# Antibody substitutions against a DUF3168 domain-containing protein

Target, a DUF3168 domain-containing protein from Pseudomonadota: MSFESDLSTLLKTICVRTFPDVAPSGTAAPFIAWQGLGGVTLRALDNTPADKRNTYMQVAVYSLTRAESLTKIRAAEDAICASAAWIARPMGEPITTYEDDTKLYGAIQRFSIWAAR

Starting Fv, with heavy (HC) and light (LC) chains each numbered sequentially: VH: QVQLQQSGPRLVRPSQTLSLTCAISGDSVSNVYAAWSWIRQSPSRGLEWLGRTYYINKWENDYAVSVKSRITVNPDTSRNQFTLQLNSVTPEDTALYYCARILLDSPPSEGDPTDYWGQGTLVTVSS VL: QSALTQPASVSGSPGQSITISCTGTSSGVRYLIYVNWYQQHPDKAPKVLLYEVSKRASGVSSRFSGSKSGNTASLTISGLQAEDQADYHCSSLANGDTWVFGGGTKLTVL

Here is the predicted structure of the unmutated complex.
Amino acid sequence: MSFESDLSTLLKTICVRTFPDVAPSGTAAPFIAWQGLGGVTLRALDNTPADKRNTYMQVAVYSLTRAESLTKIRAAEDAICASAAWIARPMGEPITTYEDDTKLYGAIQRFSIWAAR
Amino acid sequence: QVQLQQSGPRLVRPSQTLSLTCAISGDSVSNVYAAWSWIRQSPSRGLEWLGRTYYINKWENDYAVSVKSRITVNPDTSRNQFTLQLNSVTPEDTALYYCARILLDSPPSEGDPTDYWGQGTLVTVSS
Amino acid sequence: QSALTQPASVSGSPGQSITISCTGTSSGVRYLIYVNWYQQHPDKAPKVLLYEVSKRASGVSSRFSGSKSGNTASLTISGLQAEDQADYHCSSLANGDTWVFGGGTKLTVL
Repeated sequence: MSFESDLSTLLKTICVRTFPDVAPSGTAAPFIAWQGLGGVTLRALDNTPADKRNTYMQVAVYSLTRAESLTKIRAAEDAICASAAWIARPMGEPITTYEDDTKLYGAIQRFSIWAAR
Repeated sequence: QVQLQQSGPRLVRPSQTLSLTCAISGDSVSNVYAAWSWIRQSPSRGLEWLGRTYYINKWENDYAVSVKSRITVNPDTSRNQFTLQLNSVTPEDTALYYCARILLDSPPSEGDPTDYWGQGTLVTVSS
Repeated sequence: QSALTQPASVSGSPGQSITISCTGTSSGVRYLIYVNWYQQHPDKAPKVLLYEVSKRASGVSSRFSGSKSGNTASLTISGLQAEDQADYHCSSLANGDTWVFGGGTKLTVL
């Protein structure tokens, strides 16, 4: 199972409408989009790769209400950080947004995740 | 008012396929906020969620691991209903079967029910 | 074995408060956003009392309340009445977007 597949499965327990990168146009709220943002490449002093890979992961929850977007992003944080499949830490509190043309509230949070290569 | 009406046989022989139908009134099977679910209940297992169908860009299915190899849940948009098929039944599949509409998320309005359940169909699997 | 554990039975006297617990597995993947509580009288379909841990379904008395702490959700019934004698089930979403039910709790009103 890939790290992305495991992350997608975990996020679907929070919101069944979970998509990589971007939700298709017209997707009913609430939904989650997750996206890799790179990460830190770590090598030992002898230039061999570490046994784990770091990925910065952005998770965005969009909903019809601000409260639901925050509830779901906080649940996502708890689930991501509690998972035994990796080691994860949030890179800050969620950023909140409002998308005027879709009337959706967003909550966006980034995570530094270390998983097996 | 959403109502779910079940139909189907009460007796099924071992190794045959159990087929049940749930007709929907007061809502559409294509409602993008809803999941159309089957649950069964027996004295030995209590309530057991079997699976659901729902629409997100396409029709999706989720099935319980215990029955995943034998179960199919299908929508029927032309008749506004959904069905359960459970293949290769054994006496262990004897149970009271419910269909239900269960919202995928919070109700969009406070006061809207999250769940509507059918009346139940007792299915006996016996020679 | 169910992924959600409930006590098999609880009892209380009219007017008392009782609490029924529902504890999830410690797999670390799924926790308690979508905990529903159902009441089921004999020969009836389950009726939803609470959804999303603590939100009451339409028409449900404020005597029914819900909470969670860590990996345990709780249903509390205050002012216990004879009509509350029933089976109570919790449910939640598990890994992979599947629903699970707890084993159920029989409430006896003495």

All structures and binding effects described here are computed predictions, not laboratory measurements.

## HC N57→L and LC Y34→G

What happens when a polar side chain turns hydrophobic and a ring is removed?

Prediction: The pair sharply diminishes modelled binding. In the parent sequence (the best design so far), HC N57 touches target P24, while LC Y34 rests against target I14 and hydrogen-bonds to its backbone and to target K72. The mutant cannot be placed reliably, and neither substitution can be singled out.

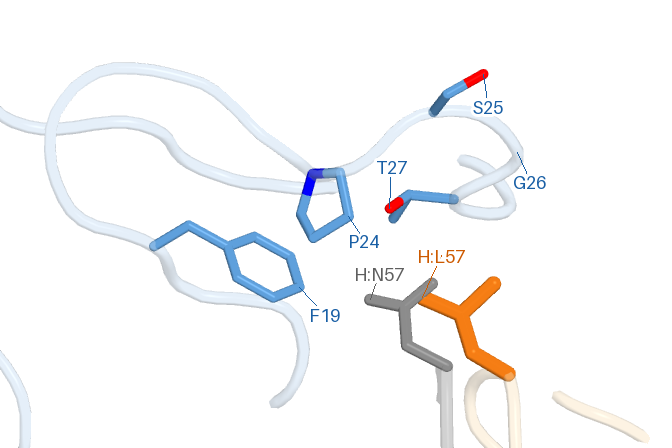
HC N57→L near target P24 and T27, with the old side chain gray, the new one orange and target residues blue. Throughout, dashed lines are the polar contacts of just the one model drawn; the description keeps to bonds found in a majority of the models.

## LC I33→A

How does alanine compare with isoleucine here?

Prediction: This substitution is expected to diminish binding greatly. LC I33 lies against target I14 and A75, and the mutant has no dependable pose. Alanine is probably too short to cover this hydrophobic patch.

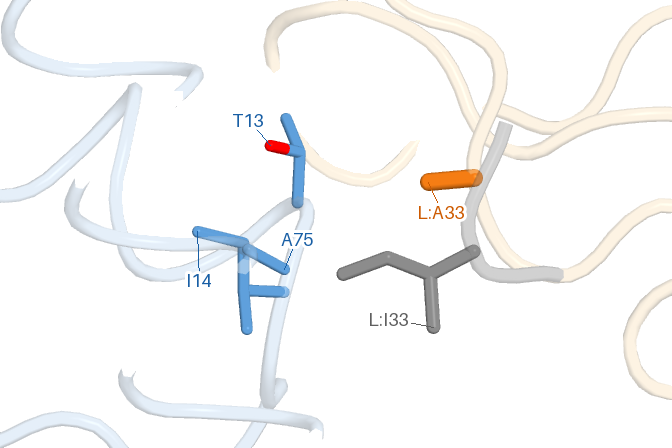
LC I33→A, overlaid on the parent pose, near target T13, I14 and A75.

## HC L104→M and LC Y34→K

What do two long, flexible side chains do?

Prediction: Together they are predicted to boost binding, and this mutant becomes the parent sequence. HC M104 keeps leucine's contact with target V16. LC K34 loses tyrosine's interactions and sits near the like-charged target K72. Elsewhere, HC N57 gains a hydrogen bond to target T27, and LC I33 leaves target A75. These contacts do not readily explain the gain.

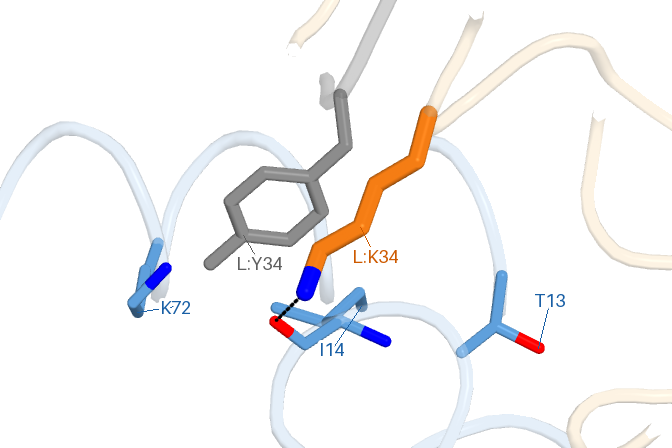
LC Y34→K near target T13, I14 and K72.

## HC D105→G, HC T114→D and LC G96→P

What follows from altering both CDR3 loops?

Prediction: The trio greatly diminishes expected binding, leaving the docking uncertain. In the parent, HC D105 forms a salt bridge with target R17 and touches target P30, while the LC G96 backbone hydrogen-bonds to target T13. HC T114 has no lasting contact. Losing the charge pair or stiffening the LC loop could be responsible.

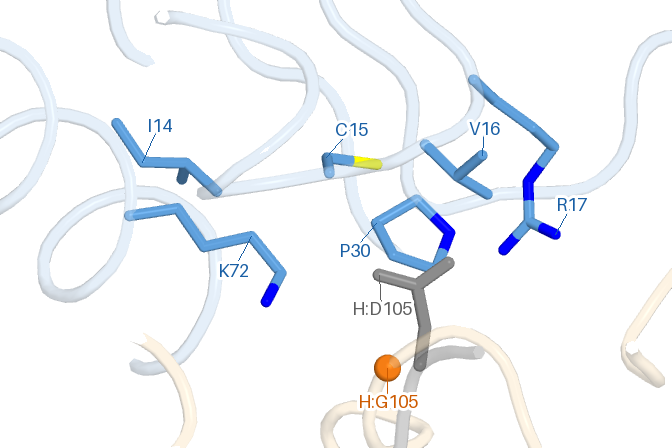
HC D105→G, overlaid on the parent pose, near target R17, P30 and K72.

## HC M104→Y, LC R30→I and LC K34→S

What if a ring is added and two positive charges removed?

Prediction: Computed binding diminishes steeply, and no convincing pose emerges. Previously, HC M104 meets target V16, LC R30 grazes target L10 and S83, and LC K34 lies near target K72. A rigid tyrosine may fit poorly against V16, but its effect is not isolated.

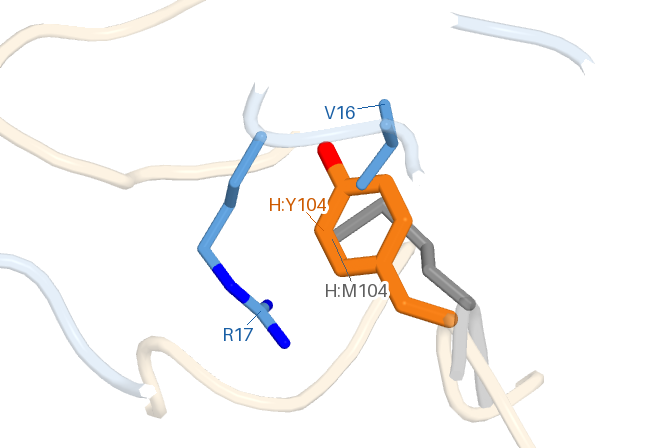
HC M104→Y, overlaid on the parent pose, near target V16 and R17.

## HC N57→G and LC I33→G

How does a new glycine in each chain fare?

Prediction: The two are predicted to diminish binding severely, with no reliable placement. They remove the HC side chain that touches target P24 and hydrogen-bonds to T27, and the LC side chain covering target T13 and I14. Glycine may also loosen both loops.

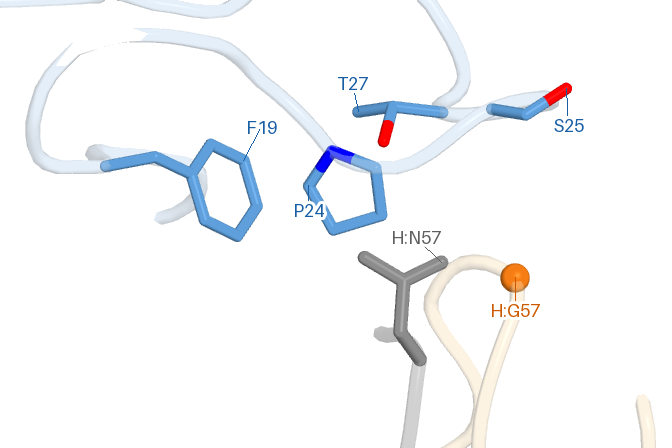
HC N57→G near target F19, P24, S25 and T27.

## HC N57→G and HC M104→L

What if that HC glycine accompanies the original leucine?

Prediction: Modelled binding is again greatly diminished, and the pose is uncertain. Both leucine and methionine reach target V16 in earlier designs, so losing HC N57's contacts with target P24 and T27 is the likelier, though unproven, cause.

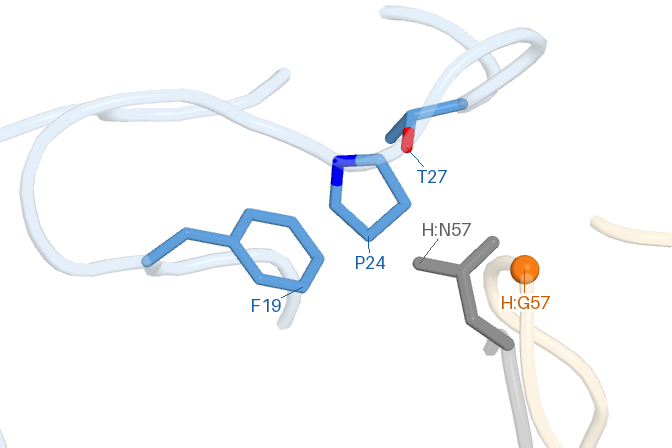
HC N57→G near target F19, P24 and T27.

## HC Y54→F, LC I33→A and LC K34→G

What does trimming three side chains do?

Prediction: It strongly diminishes predicted binding, leaving no trustworthy pose. HC Y54, which rests on target V16, loses only a hydroxyl, while LC K34 loses its charge near target K72. LC I33→A shortens the side chain covering target T13 and I14, and its earlier solo result makes it a suspect.

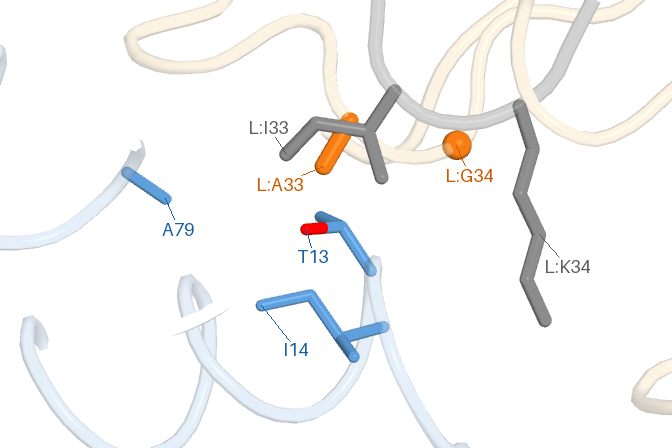
LC I33→A and K34→G near target T13, I14 and A79.

## HC Y54→W, HC I56→L and LC L93→K

What comes of reshaping three packing residues?

Prediction: Binding is expected to diminish sharply, and the mutant docks ambiguously. In the parent, HC Y54 and I56 share target V16, I56 also reaches target R17 and F19, and LC L93 meets target T13. Extra bulk, shifted branching or a new charge could each disturb this packing.

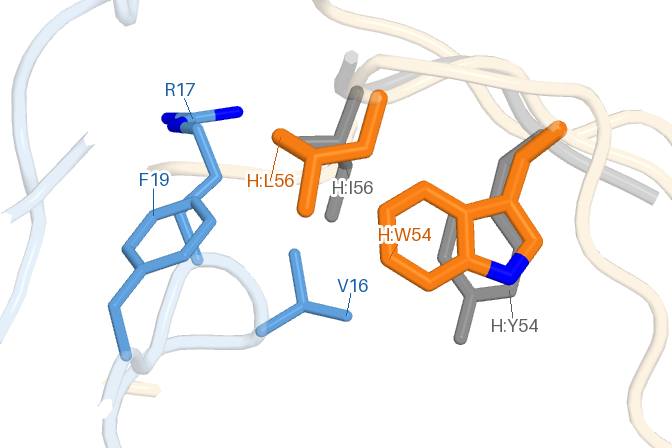
HC Y54→W and I56→L, overlaid on the parent pose, near target V16, R17 and F19.

## HC V32→T

Does exchanging a methyl for a hydroxyl matter?

Prediction: Threonine boosts computed binding and joins the parent sequence. The backbone hydrogen bond to target R17 persists. Threonine keeps valine's branched shape while adding polarity, but no new contact accounts for the gain.

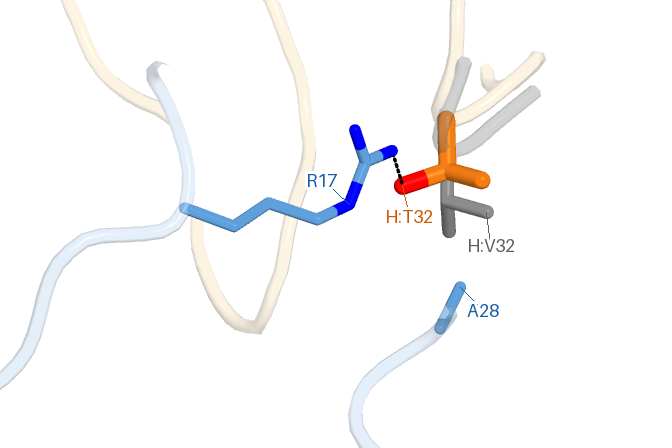
HC V32→T near target R17 and A28.

## LC G28→D, L32→F and A94→V

How do three larger LC residues fare?

Prediction: The set is predicted to boost binding, and all three carry forward. None of these positions contacts the target steadily, before or after. They may shape the loops that do, though no single substitution can take the credit.

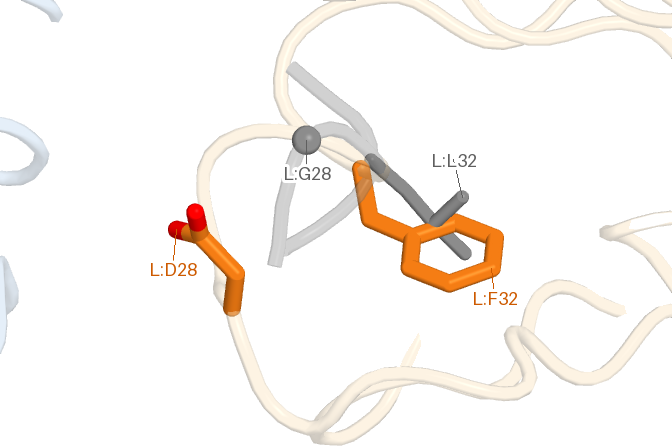
LC G28→D and L32→F, with the parent overlaid on the new pose and no target residue close enough to draw.

## HC G111→E

What does another negative charge in CDR-H3 do?

Prediction: Glutamate leaves modelled binding about the same and is not kept. Neither residue has a lasting target contact, so the charge probably finds no partner there.

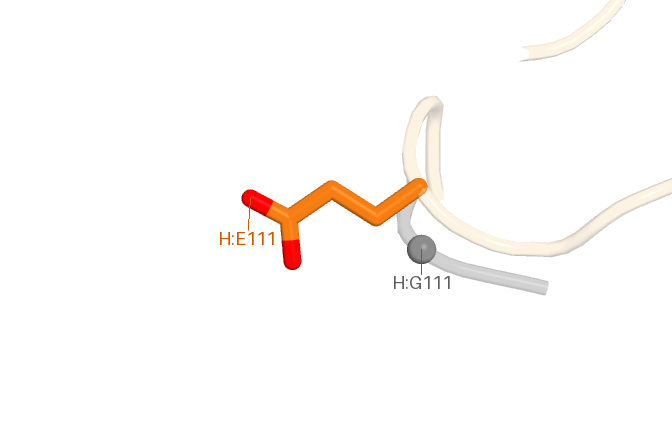
HC G111→E, with no target residue close enough to draw.

## LC V29→L, I33→W and L93→S

What if two side chains grow while another shrinks?

Prediction: Expected binding diminishes greatly. LC W33 keeps isoleucine's contact with target I14 but not T13, and LC S93 only brushes T13, where leucine packs. LC G96 also loses its bond to T13, although HC T32 gains one to target R17. LC position 29 still lacks steady contact. The looser hold on T13 is a plausible cause.

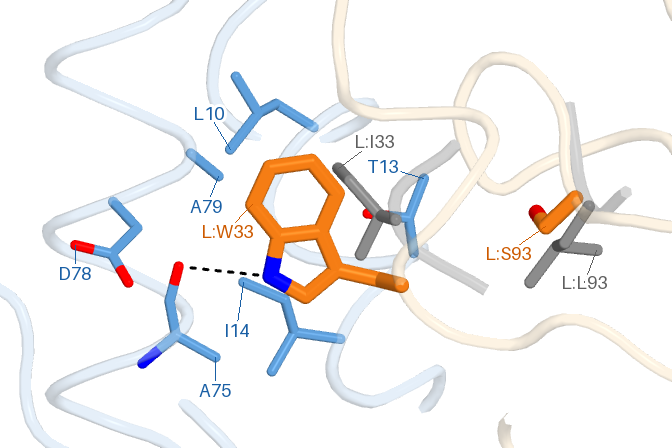
LC I33→W and L93→S near target T13, I14 and A75.

## LC G96→D

What does aspartate do in CDR-L3?

Prediction: It is predicted to diminish binding sharply. Glycine's backbone hydrogen bond to target T13 disappears, as does LC I33's contact with T13, while HC T32 gains a bond to target R17. The loop may need a shape that glycine adopts more easily than aspartate or proline.

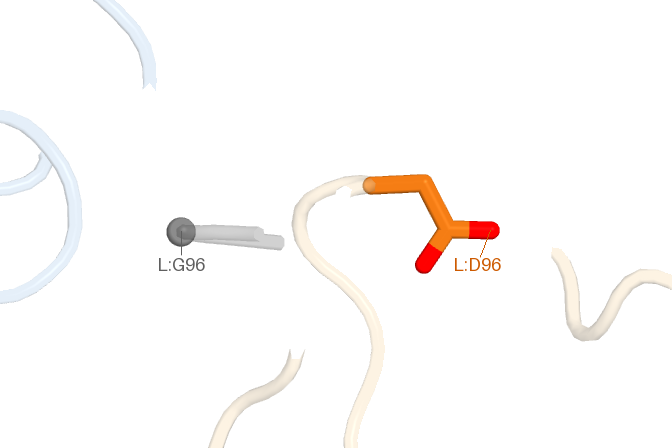
LC G96→D, with the parent overlaid on the new pose and no target residue close enough to draw.

## What does this target want from a binder?

The best design carries HC V32→T and L104→M with LC G28→D, L32→F, Y34→K and A94→V. Its predicted binding is far better than the starting design's, with moderate confidence in the interface.

Final sequence: VH: QVQLQQSGPRLVRPSQTLSLTCAISGDSVSNTYAAWSWIRQSPSRGLEWLGRTYYINKWENDYAVSVKSRITVNPDTSRNQFTLQLNSVTPEDTALYYCARILMDSPPSEGDPTDYWGQGTLVTVSS VL: QSALTQPASVSGSPGQSITISCTGTSSDVRYFIKVNWYQQHPDKAPKVLLYEVSKRASGVSSRFSGSKSGNTASLTISGLQAEDQADYHCSSLVNGDTWVFGGGTKLTVL

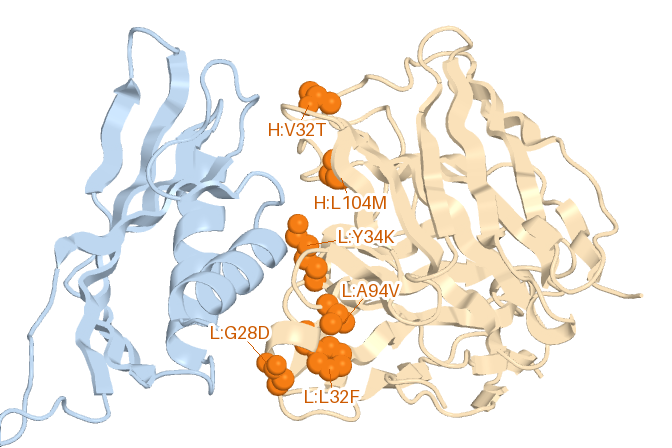
The final complex, with the target pale blue, the binder pale orange and substituted side chains as orange spheres.

Around target V16 and R17, the predictions favor hydrophobic packing from HC Y33, Y54, I56 and M104, an acidic HC D105 opposite R17, and threonine at HC 32. Nearby, a small polar HC N57 suits target P24 and T27.

At target T13 and I14, they favor medium-sized aliphatic residues at LC 33 and 93 and glycine at LC 96. In the final model, LC K34 hydrogen-bonds to the backbone of both target residues, and LC N95 touches target T9.

The predictions most clearly disfavor shrinking LC I33 or placing aspartate at LC 96. Removing the HC N57 or D105 side chains, or enlarging the packing residues, also looks unfavorable, though that evidence comes only from combined substitutions.